Client: What is the target, and where is its site?

Consultant: It is a four-helix bundle protein from Gemmatimonadota, possibly one domain of a larger protein. The site spans helices near both ends of the chain and the C-terminal tail.

Client: Here is the target: MKPHERFVAWQQCHRLTLLTYQLTQAFPKSELYGITSQMRRSAYSAAANIVEGCAKRGASEFRRFLDISLGSLAELSYFALLARDLKFLSHDAWLEFERVHEVAGKTTMGLHRAMARRAARGPQTFKPPNRQTA

And the starting minibinder, 73 residues long: MTLSEHLRKLLKESFGEDVKNMNYEELKDFLYSEHFLLVFVAYVDGMNEDYEDIDDDTALKIIDKILEEVKKQ

Computed backbone of the complex, before any changes:
Amino acid sequence: MKPHERFVAWQQCHRLTLLTYQLTQAFPKSELYGITSQMRRSAYSAAANIVEGCAKRGASEFRRFLDISLGSLAELSYFALLARDLKFLSHDAWLEFERVHEVAGKTTMGLHRAMARRAARGPQTFKPPNRQTA
Amino acid sequence: MTLSEHLRKLLKESFGEDVKNMNYEELKDFLYSEHFLLVFVAYVDGMNEDYEDIDDDTALKIIDKILEEVKKQ
Repeated sequence: MKPHERFVAWQQCHRLTLLTYQLTQAFPKSELYGITSQMRRSAYSAAANIVEGCAKRGASEFRRFLDISLGSLAELSYFALLARDLKFLSHDAWLEFERVHEVAGKTTMGLHRAMARRAARGPQTFKPPNRQTA
Repeated sequence: MTLSEHLRKLLKESFGEDVKNMNYEELKDFLYSEHFLLVFVAYVDGMNEDYEDIDDDTALKIIDKILEEVKKQ
């Protein structure tokens, strides 16, 4: 399992991306390069930036990419609202989307805040206490 | 939801396939890893509105408790 795959934030952003592709399949073809493209890009950008942040060294660099992910999630939320108001999403589809989006947002924000605390501790970094082996 | 319930939910829902075949020593190494500690603290911070955040010592105490329960069978 790759490092990013062990973060709940990534798992939820990936789930949200898959849901976004599923729900936008039914959008009008006239929107293929409009709202459909924008929603899909915002969704996979959230997941992809967690992957890129994981590949970087240090808490501060990871946080910068998590900021980008959070921005993409906010943008995606707007497009989902727009899609609902334009009647491209049923109310039930929008509710399902909002539930998955909420968990992705919460877990990404939690990771961002945890990395902020680690960056504030300085470069000698957190190391778990040496637990006595059984 | 208690912190122990959060840890069990996190393990079941996000790591269930990874941990289901681990022996006790593998599970101990996994739960005490710096990566998993970050994951657990981040998860609680994001998902549990009853707690603002938890420090690493609190997270480790919960991990200790879960490992003791697993050891007892």

How should I take your answers?

Consultant: Every structure and binding effect here is computed, not measured. Swaps are always in the binder, and the residues they touch belong to the target. Each mutant is compared with the baseline, the best design so far.

Client: What about D29K with L60W?

Consultant: Asp29 has no steady partner, while Leu60, in binder helix 4, rests against Pro129 and Arg131. The calculation favors the pair, which becomes the baseline. Trp60 covers Phe126, Pro128 and Pro129, and Lys29 stays unengaged. A broad ring probably suits this proline-rich tail, though neither swap is tested alone.

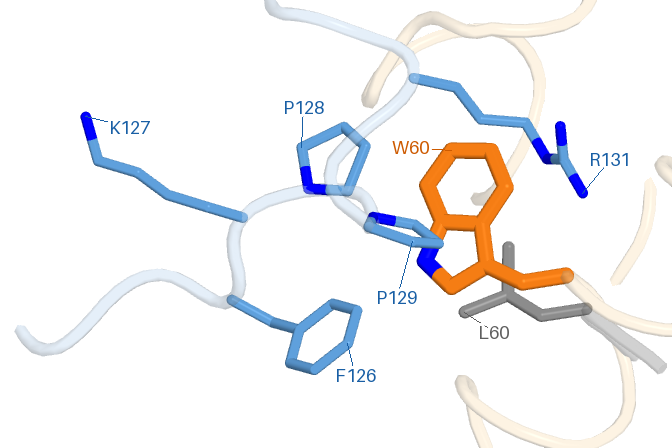
L60W with target Phe126, Pro128, Pro129 and Arg131; the old side chain is gray, the new orange and the target's residues blue. Each close-up shows one of several predicted models, with close polar atoms joined by dashes; the description keeps to bonds found in a majority of the models.

Client: And A42P?

Consultant: Ala42, in binder helix 3, sits against Leu111. Proline is strongly disfavored, leaving no reliable bound model. It probably disrupts the helix.

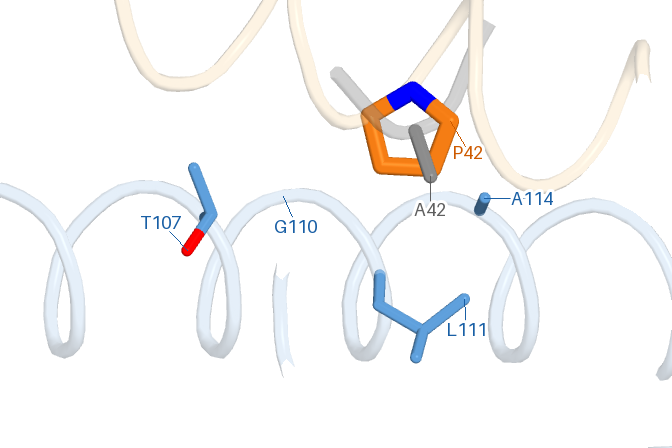
A42P with target Thr107, Gly110, Leu111 and Ala114.

Client: How do K28T and Y51Q fare?

Consultant: Lys28 has no lasting contact, and Tyr51 only grazes Arg113. The result is essentially unchanged, so the baseline stays. Neither new residue engages the target, suggesting peripheral positions.

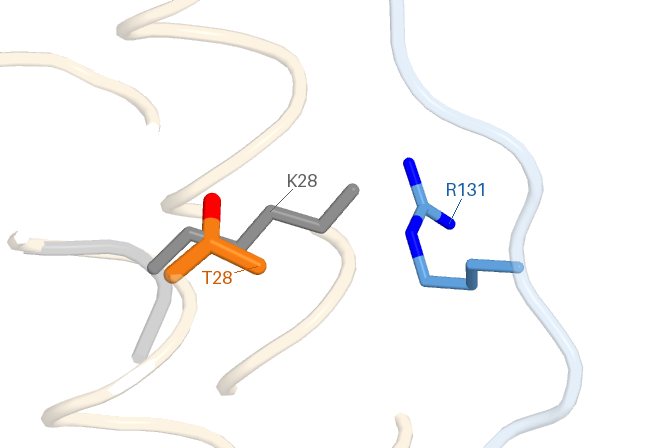
K28T with target Arg131.

Client: What does W60Y do?

Consultant: Trp60 lies across Phe126, Pro128 and Pro129. This swap is expected to hurt. Tyrosine keeps the prolines but loses Phe126, probably because its smaller ring spans less of the tail.

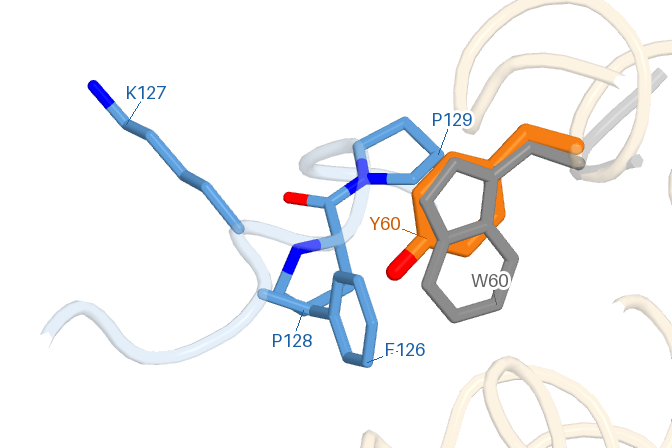
W60Y with target Phe126, Pro128 and Pro129.

Client: And E52R?

Consultant: Glu52, in a binder loop, has no regular partner. Arginine is strongly favored and joins the baseline. It lies against Arg113 despite their like charges, and binder Glu34 gains a salt bridge to Arg118 while Leu38 reaches Leu111. Arginines can stack, which may contribute, but the contacts don't fully explain so large a gain.

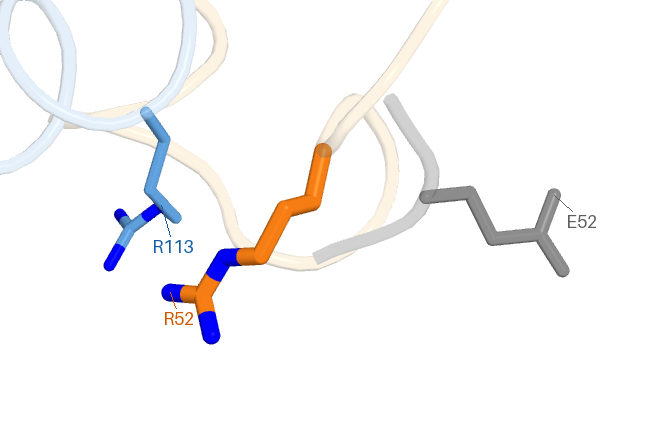
E52R with target Arg113.

Client: What happens with L10W?

Consultant: Leu10, in binder helix 1, just brushes Val8. Tryptophan is expected to hurt badly. No dependable complex emerges; perhaps the ring crowds the interface or the binder's own core.

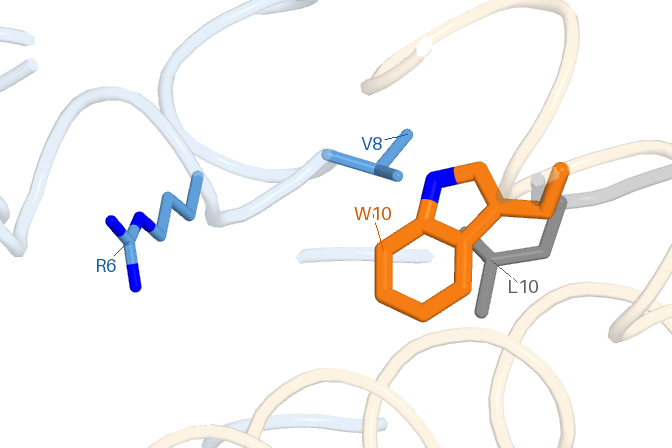
L10W with target Arg6 and Val8.

Client: And F15L?

Consultant: Phe15, in the same helix, touches Met1 and Arg6. The calculation favors leucine, so it is carried forward. Leu15 keeps Arg6, and binder Asp18 gains a salt bridge to that arginine. The smaller side chain may give the charges room to pair.

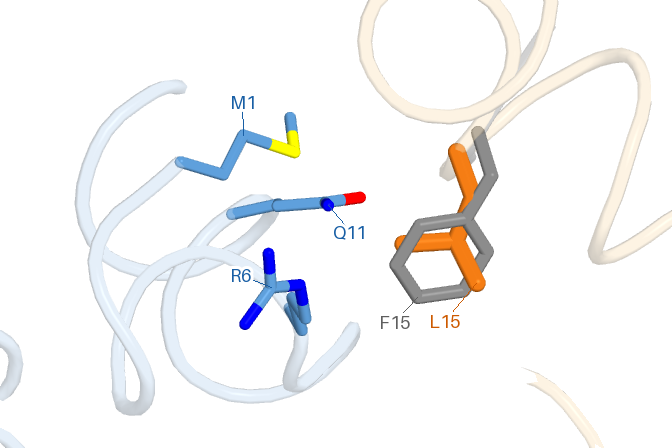
F15L with target Met1, Arg6 and Gln11.

Client: What about D56P?

Consultant: Asp56, in binder helix 4, forms a salt bridge with Arg121. The swap comes out neutral and is not kept. Pro56 meets Phe126 instead, as do binder Leu38 and Val41, so new packing may offset the lost bridge.

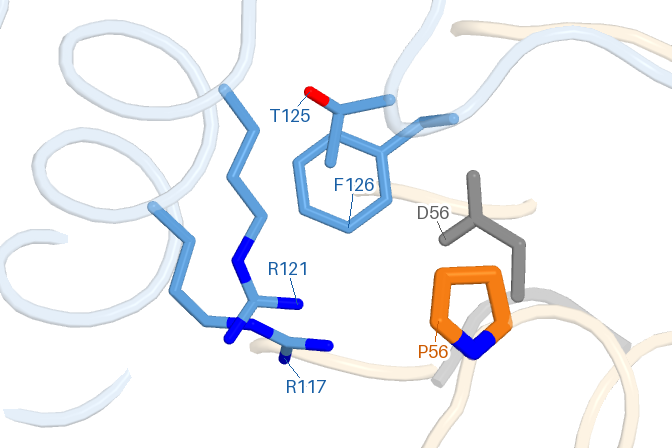
D56P with target Arg117, Arg121 and Phe126.

Client: How about E34M with H35I?

Consultant: In binder helix 3, Glu34 pairs with Arg118 and touches Phe126. His35 hydrogen-bonds to the Pro3 backbone and nestles among Pro3, Arg6 and Phe7. The mutant is heavily disfavored, with no trustworthy placement. Neither hydrophobic replacement can supply those polar links, though either swap could be responsible.

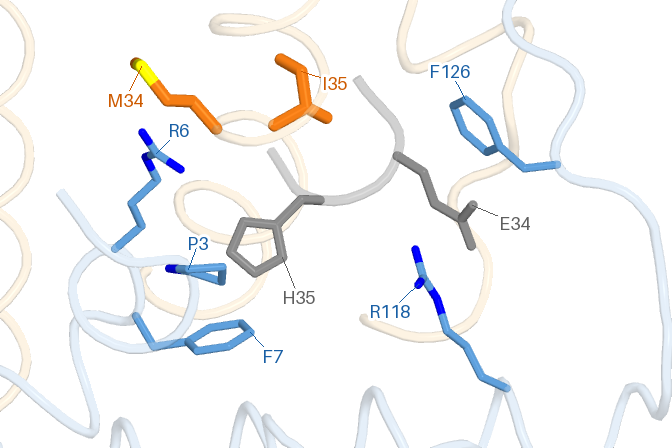
H35I and E34M laid onto the earlier design's pose, with target Pro3, Arg6, Phe7, Arg118 and Phe126.

Client: And D64N?

Consultant: Asp64 pairs with Arg131 in the starting design but has no steady partner in the baseline. The calculation is indifferent, and the baseline stands. Asn64 only skims Pro129, so the charge here seems dispensable.

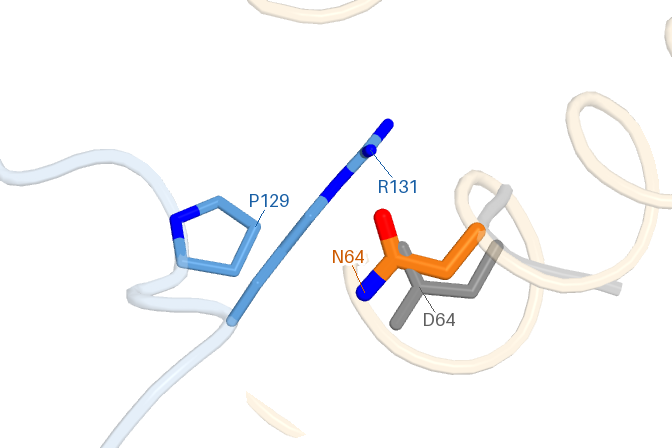
D64N with target Pro129 and Arg131.

Client: What does L37I change?

Consultant: Leu37, in binder helix 3, lightly touches Arg118 and Phe126. The outcome is level, so leucine stays. Ile37 settles more fully against Phe126, apparently adding too little to matter.

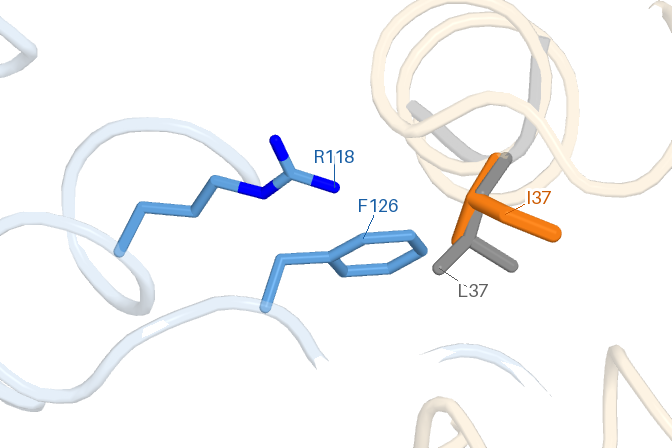
L37I with target Arg118 and Phe126.

Client: What about E34Y, D45A and D53Y together?

Consultant: All three acids form salt bridges: Glu34 with Arg118, Asp45 with Arg113 and Arg117, and the loop's Asp53 with Arg117. The combination is expected to hurt greatly. Tyr34, Ala45 and Tyr53 still touch Phe126, Gly110 and Arg117 respectively, but those bridges vanish. Binder Asp56 picks up Arg118, probably too little compensation on such a positive surface.

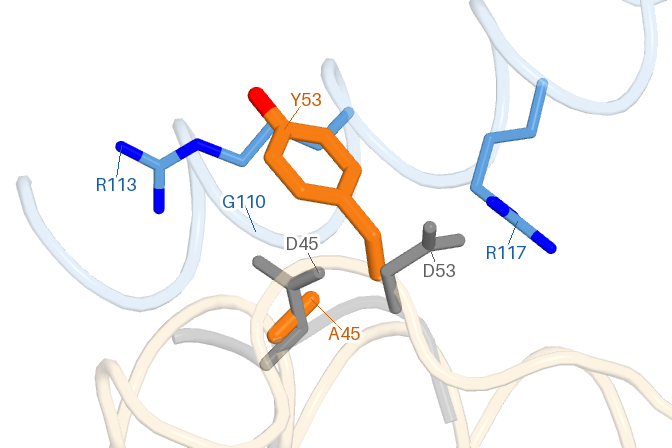
D45A and D53Y with target Gly110, Arg113 and Arg117.

Client: And D18V, V39Q and D64K?

Consultant: Asp18 hydrogen-bonds to the Met1 backbone and pairs with Arg6, Val39 rests on Arg6 and Phe7, and Asp64 is free. This set is disfavored. Val18 keeps only packing against Met1, Gln39 trades Arg6 for a hydrogen bond to the Val8 backbone, and Lys64 grazes Pro129. A looser hold around target Arg6 is a plausible cause, though no swap is isolated.

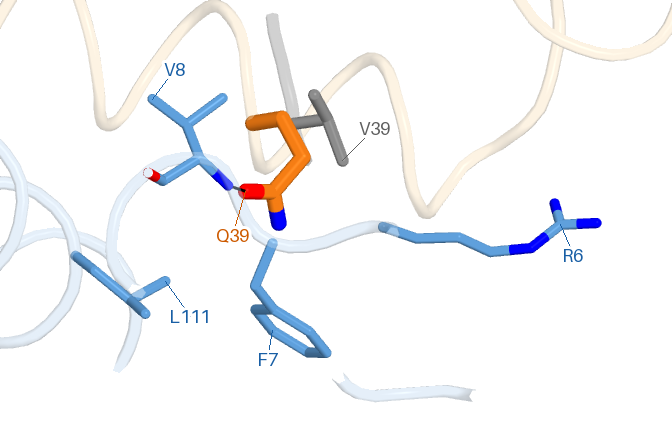
V39Q with target Arg6, Phe7, Val8 and Leu111.

Client: How does Y43F fare?

Consultant: Tyr43, in binder helix 3, leans on Val8. The swap makes no appreciable difference and is left out. Phe43 holds the same contact, so the hydroxyl seems unnecessary.

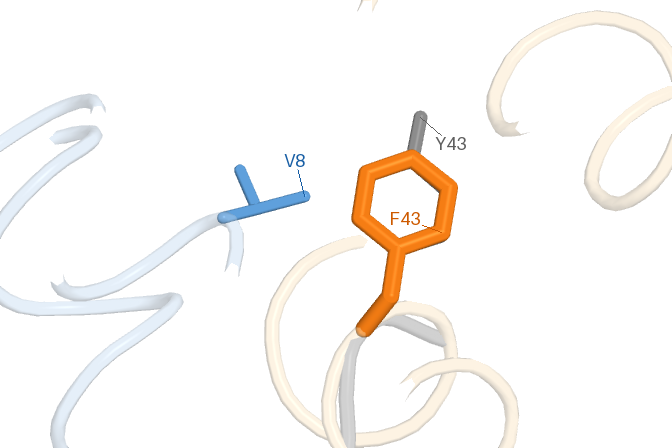
Y43F with target Val8.

Client: And Y32I with L38M?

Consultant: Tyr32, in binder helix 2, touches Arg131, while Leu38 fits among Phe7, Leu111, Met115 and Arg118. The calculation strongly disfavors the pair. Ile32 merely brushes Pro128 and Pro129, and Met38 loses Phe7 and Leu111. Branched leucine may fill that hydrophobic patch better, but losing the tyrosine could also count.

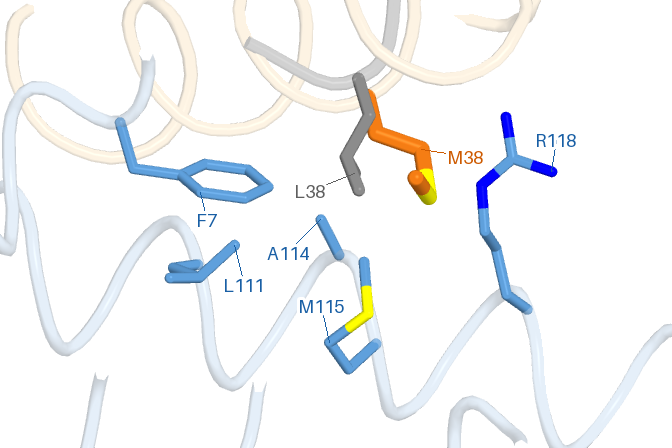
L38M with target Phe7, Leu111, Met115 and Arg118.

Client: What about D53L with D56E?

Consultant: Asp53 pairs with Arg117, and Asp56 with Arg121. These swaps are expected to hurt severely, and no credible complex results. Since Glu56 keeps its charge and proline is tolerated there, suspicion falls mainly on position 53.

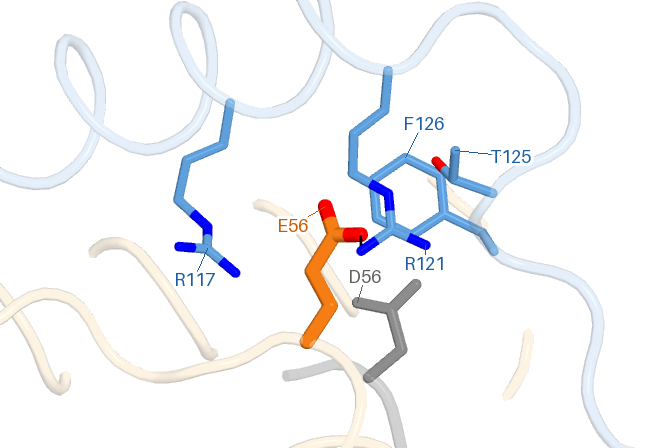
D56E with target Arg117, Arg121 and Phe126.

Client: And L10E, S14D and D53V?

Consultant: Leu10 grazes Val8, Ser14 has a backbone hydrogen bond with Gln11, and Asp53 bridges to Arg117. The mutant is sharply disfavored. Its placement is too uncertain to read contacts from; new charges in binder helix 1, the loss of Asp53, or both may be responsible.

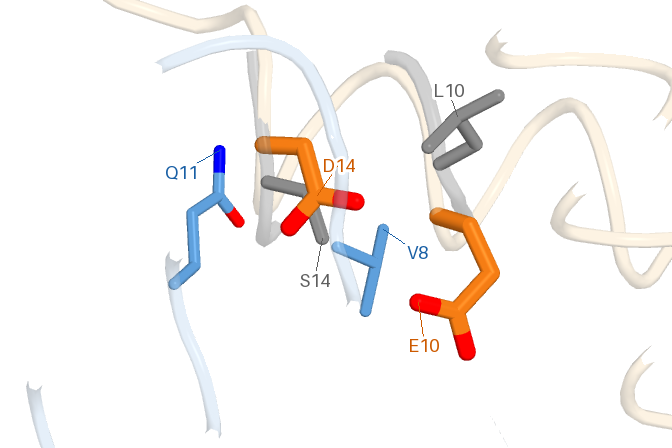
S14D and L10E laid onto the earlier design's pose, with target Val8 and Gln11.

Client: What do D18E, E34D and D45S do?

Consultant: Asp18 engages Met1 and Arg6, Glu34 meets Arg118 and Phe126, and Asp45 lies on Gly110 while bridging to Arg113 and Arg117. The trio is expected to help and becomes the baseline. Glu18 and Asp34 keep their salt bridges, with Glu18 now also lying along Arg6. Ser45 gives up its bridges but hydrogen-bonds to Arg113. The altered lengths may fit better, though no single swap can be credited.

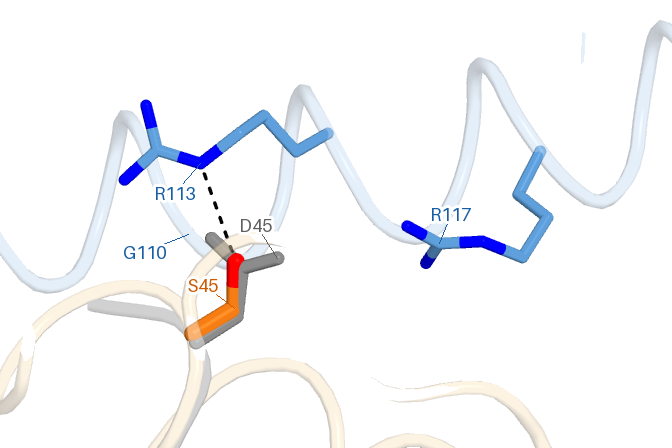
D45S with target Gly110, Arg113 and Arg117.

Client: And D53G?

Consultant: In this baseline, Asp53 makes only a backbone hydrogen bond with Arg117. Glycine is strongly disfavored, giving no reliable bound arrangement. That contact alone doesn't explain it. Aspartate may shape the loop or complement the nearby positive charge, which would fit the poor showing of every mutant replacing it.

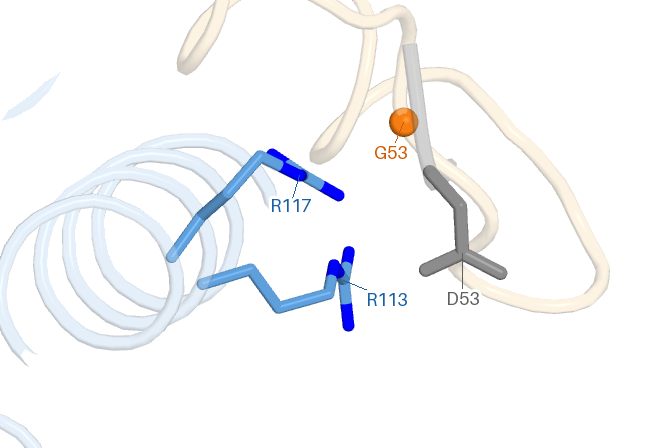
D53G laid onto the earlier design's pose, with target Arg113 and Arg117.

Client: Which design comes out best overall?

Consultant: The one carrying F15L, D18E, D29K, E34D, D45S, E52R and L60W. It is strongly favored over the start, and its interface is confidently predicted. Its sequence is: MTLSEHLRKLLKESLGEEVKNMNYEELKKFLYSDHFLLVFVAYVSGMNEDYRDIDDDTAWKIIDKILEEVKKQ

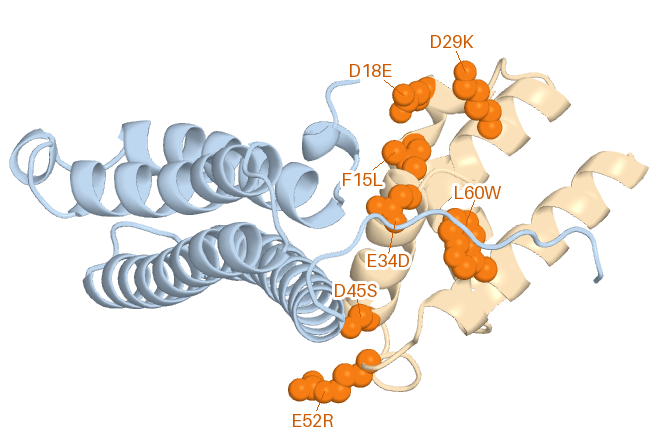
The final complex, with the target pale blue, the binder pale orange and side chains that differ from the start as orange spheres.

Client: So what does this target want from a binder?

Consultant: The predictions favor a hydrophobic center with polar partners for the surrounding arginines. Binder helix 3 supplies that center: Leu38, Val39 and small Ala42 cover target Phe7, Leu111 and Met115, and either tyrosine or phenylalanine at 43 meets Val8.

Around it, the favored binder has His35 bonding to the Pro3 backbone, acids at 18 and 34 for Arg6 and Arg118, and leucine rather than phenylalanine at 15. Its Ser45 and Arg52 meet Arg113, so not every target arginine needs an acid. It keeps Asp53 beside Arg117 and a broad tryptophan at 60 against the tail's prolines.

The calculations argue against proline at binder position 42, tryptophan at 10, tyrosine at 60 and replacing Asp53. With less certainty about individual swaps, they also disfavor stripping several polar contacts at once or disturbing the packing of binder Leu38 and Val39.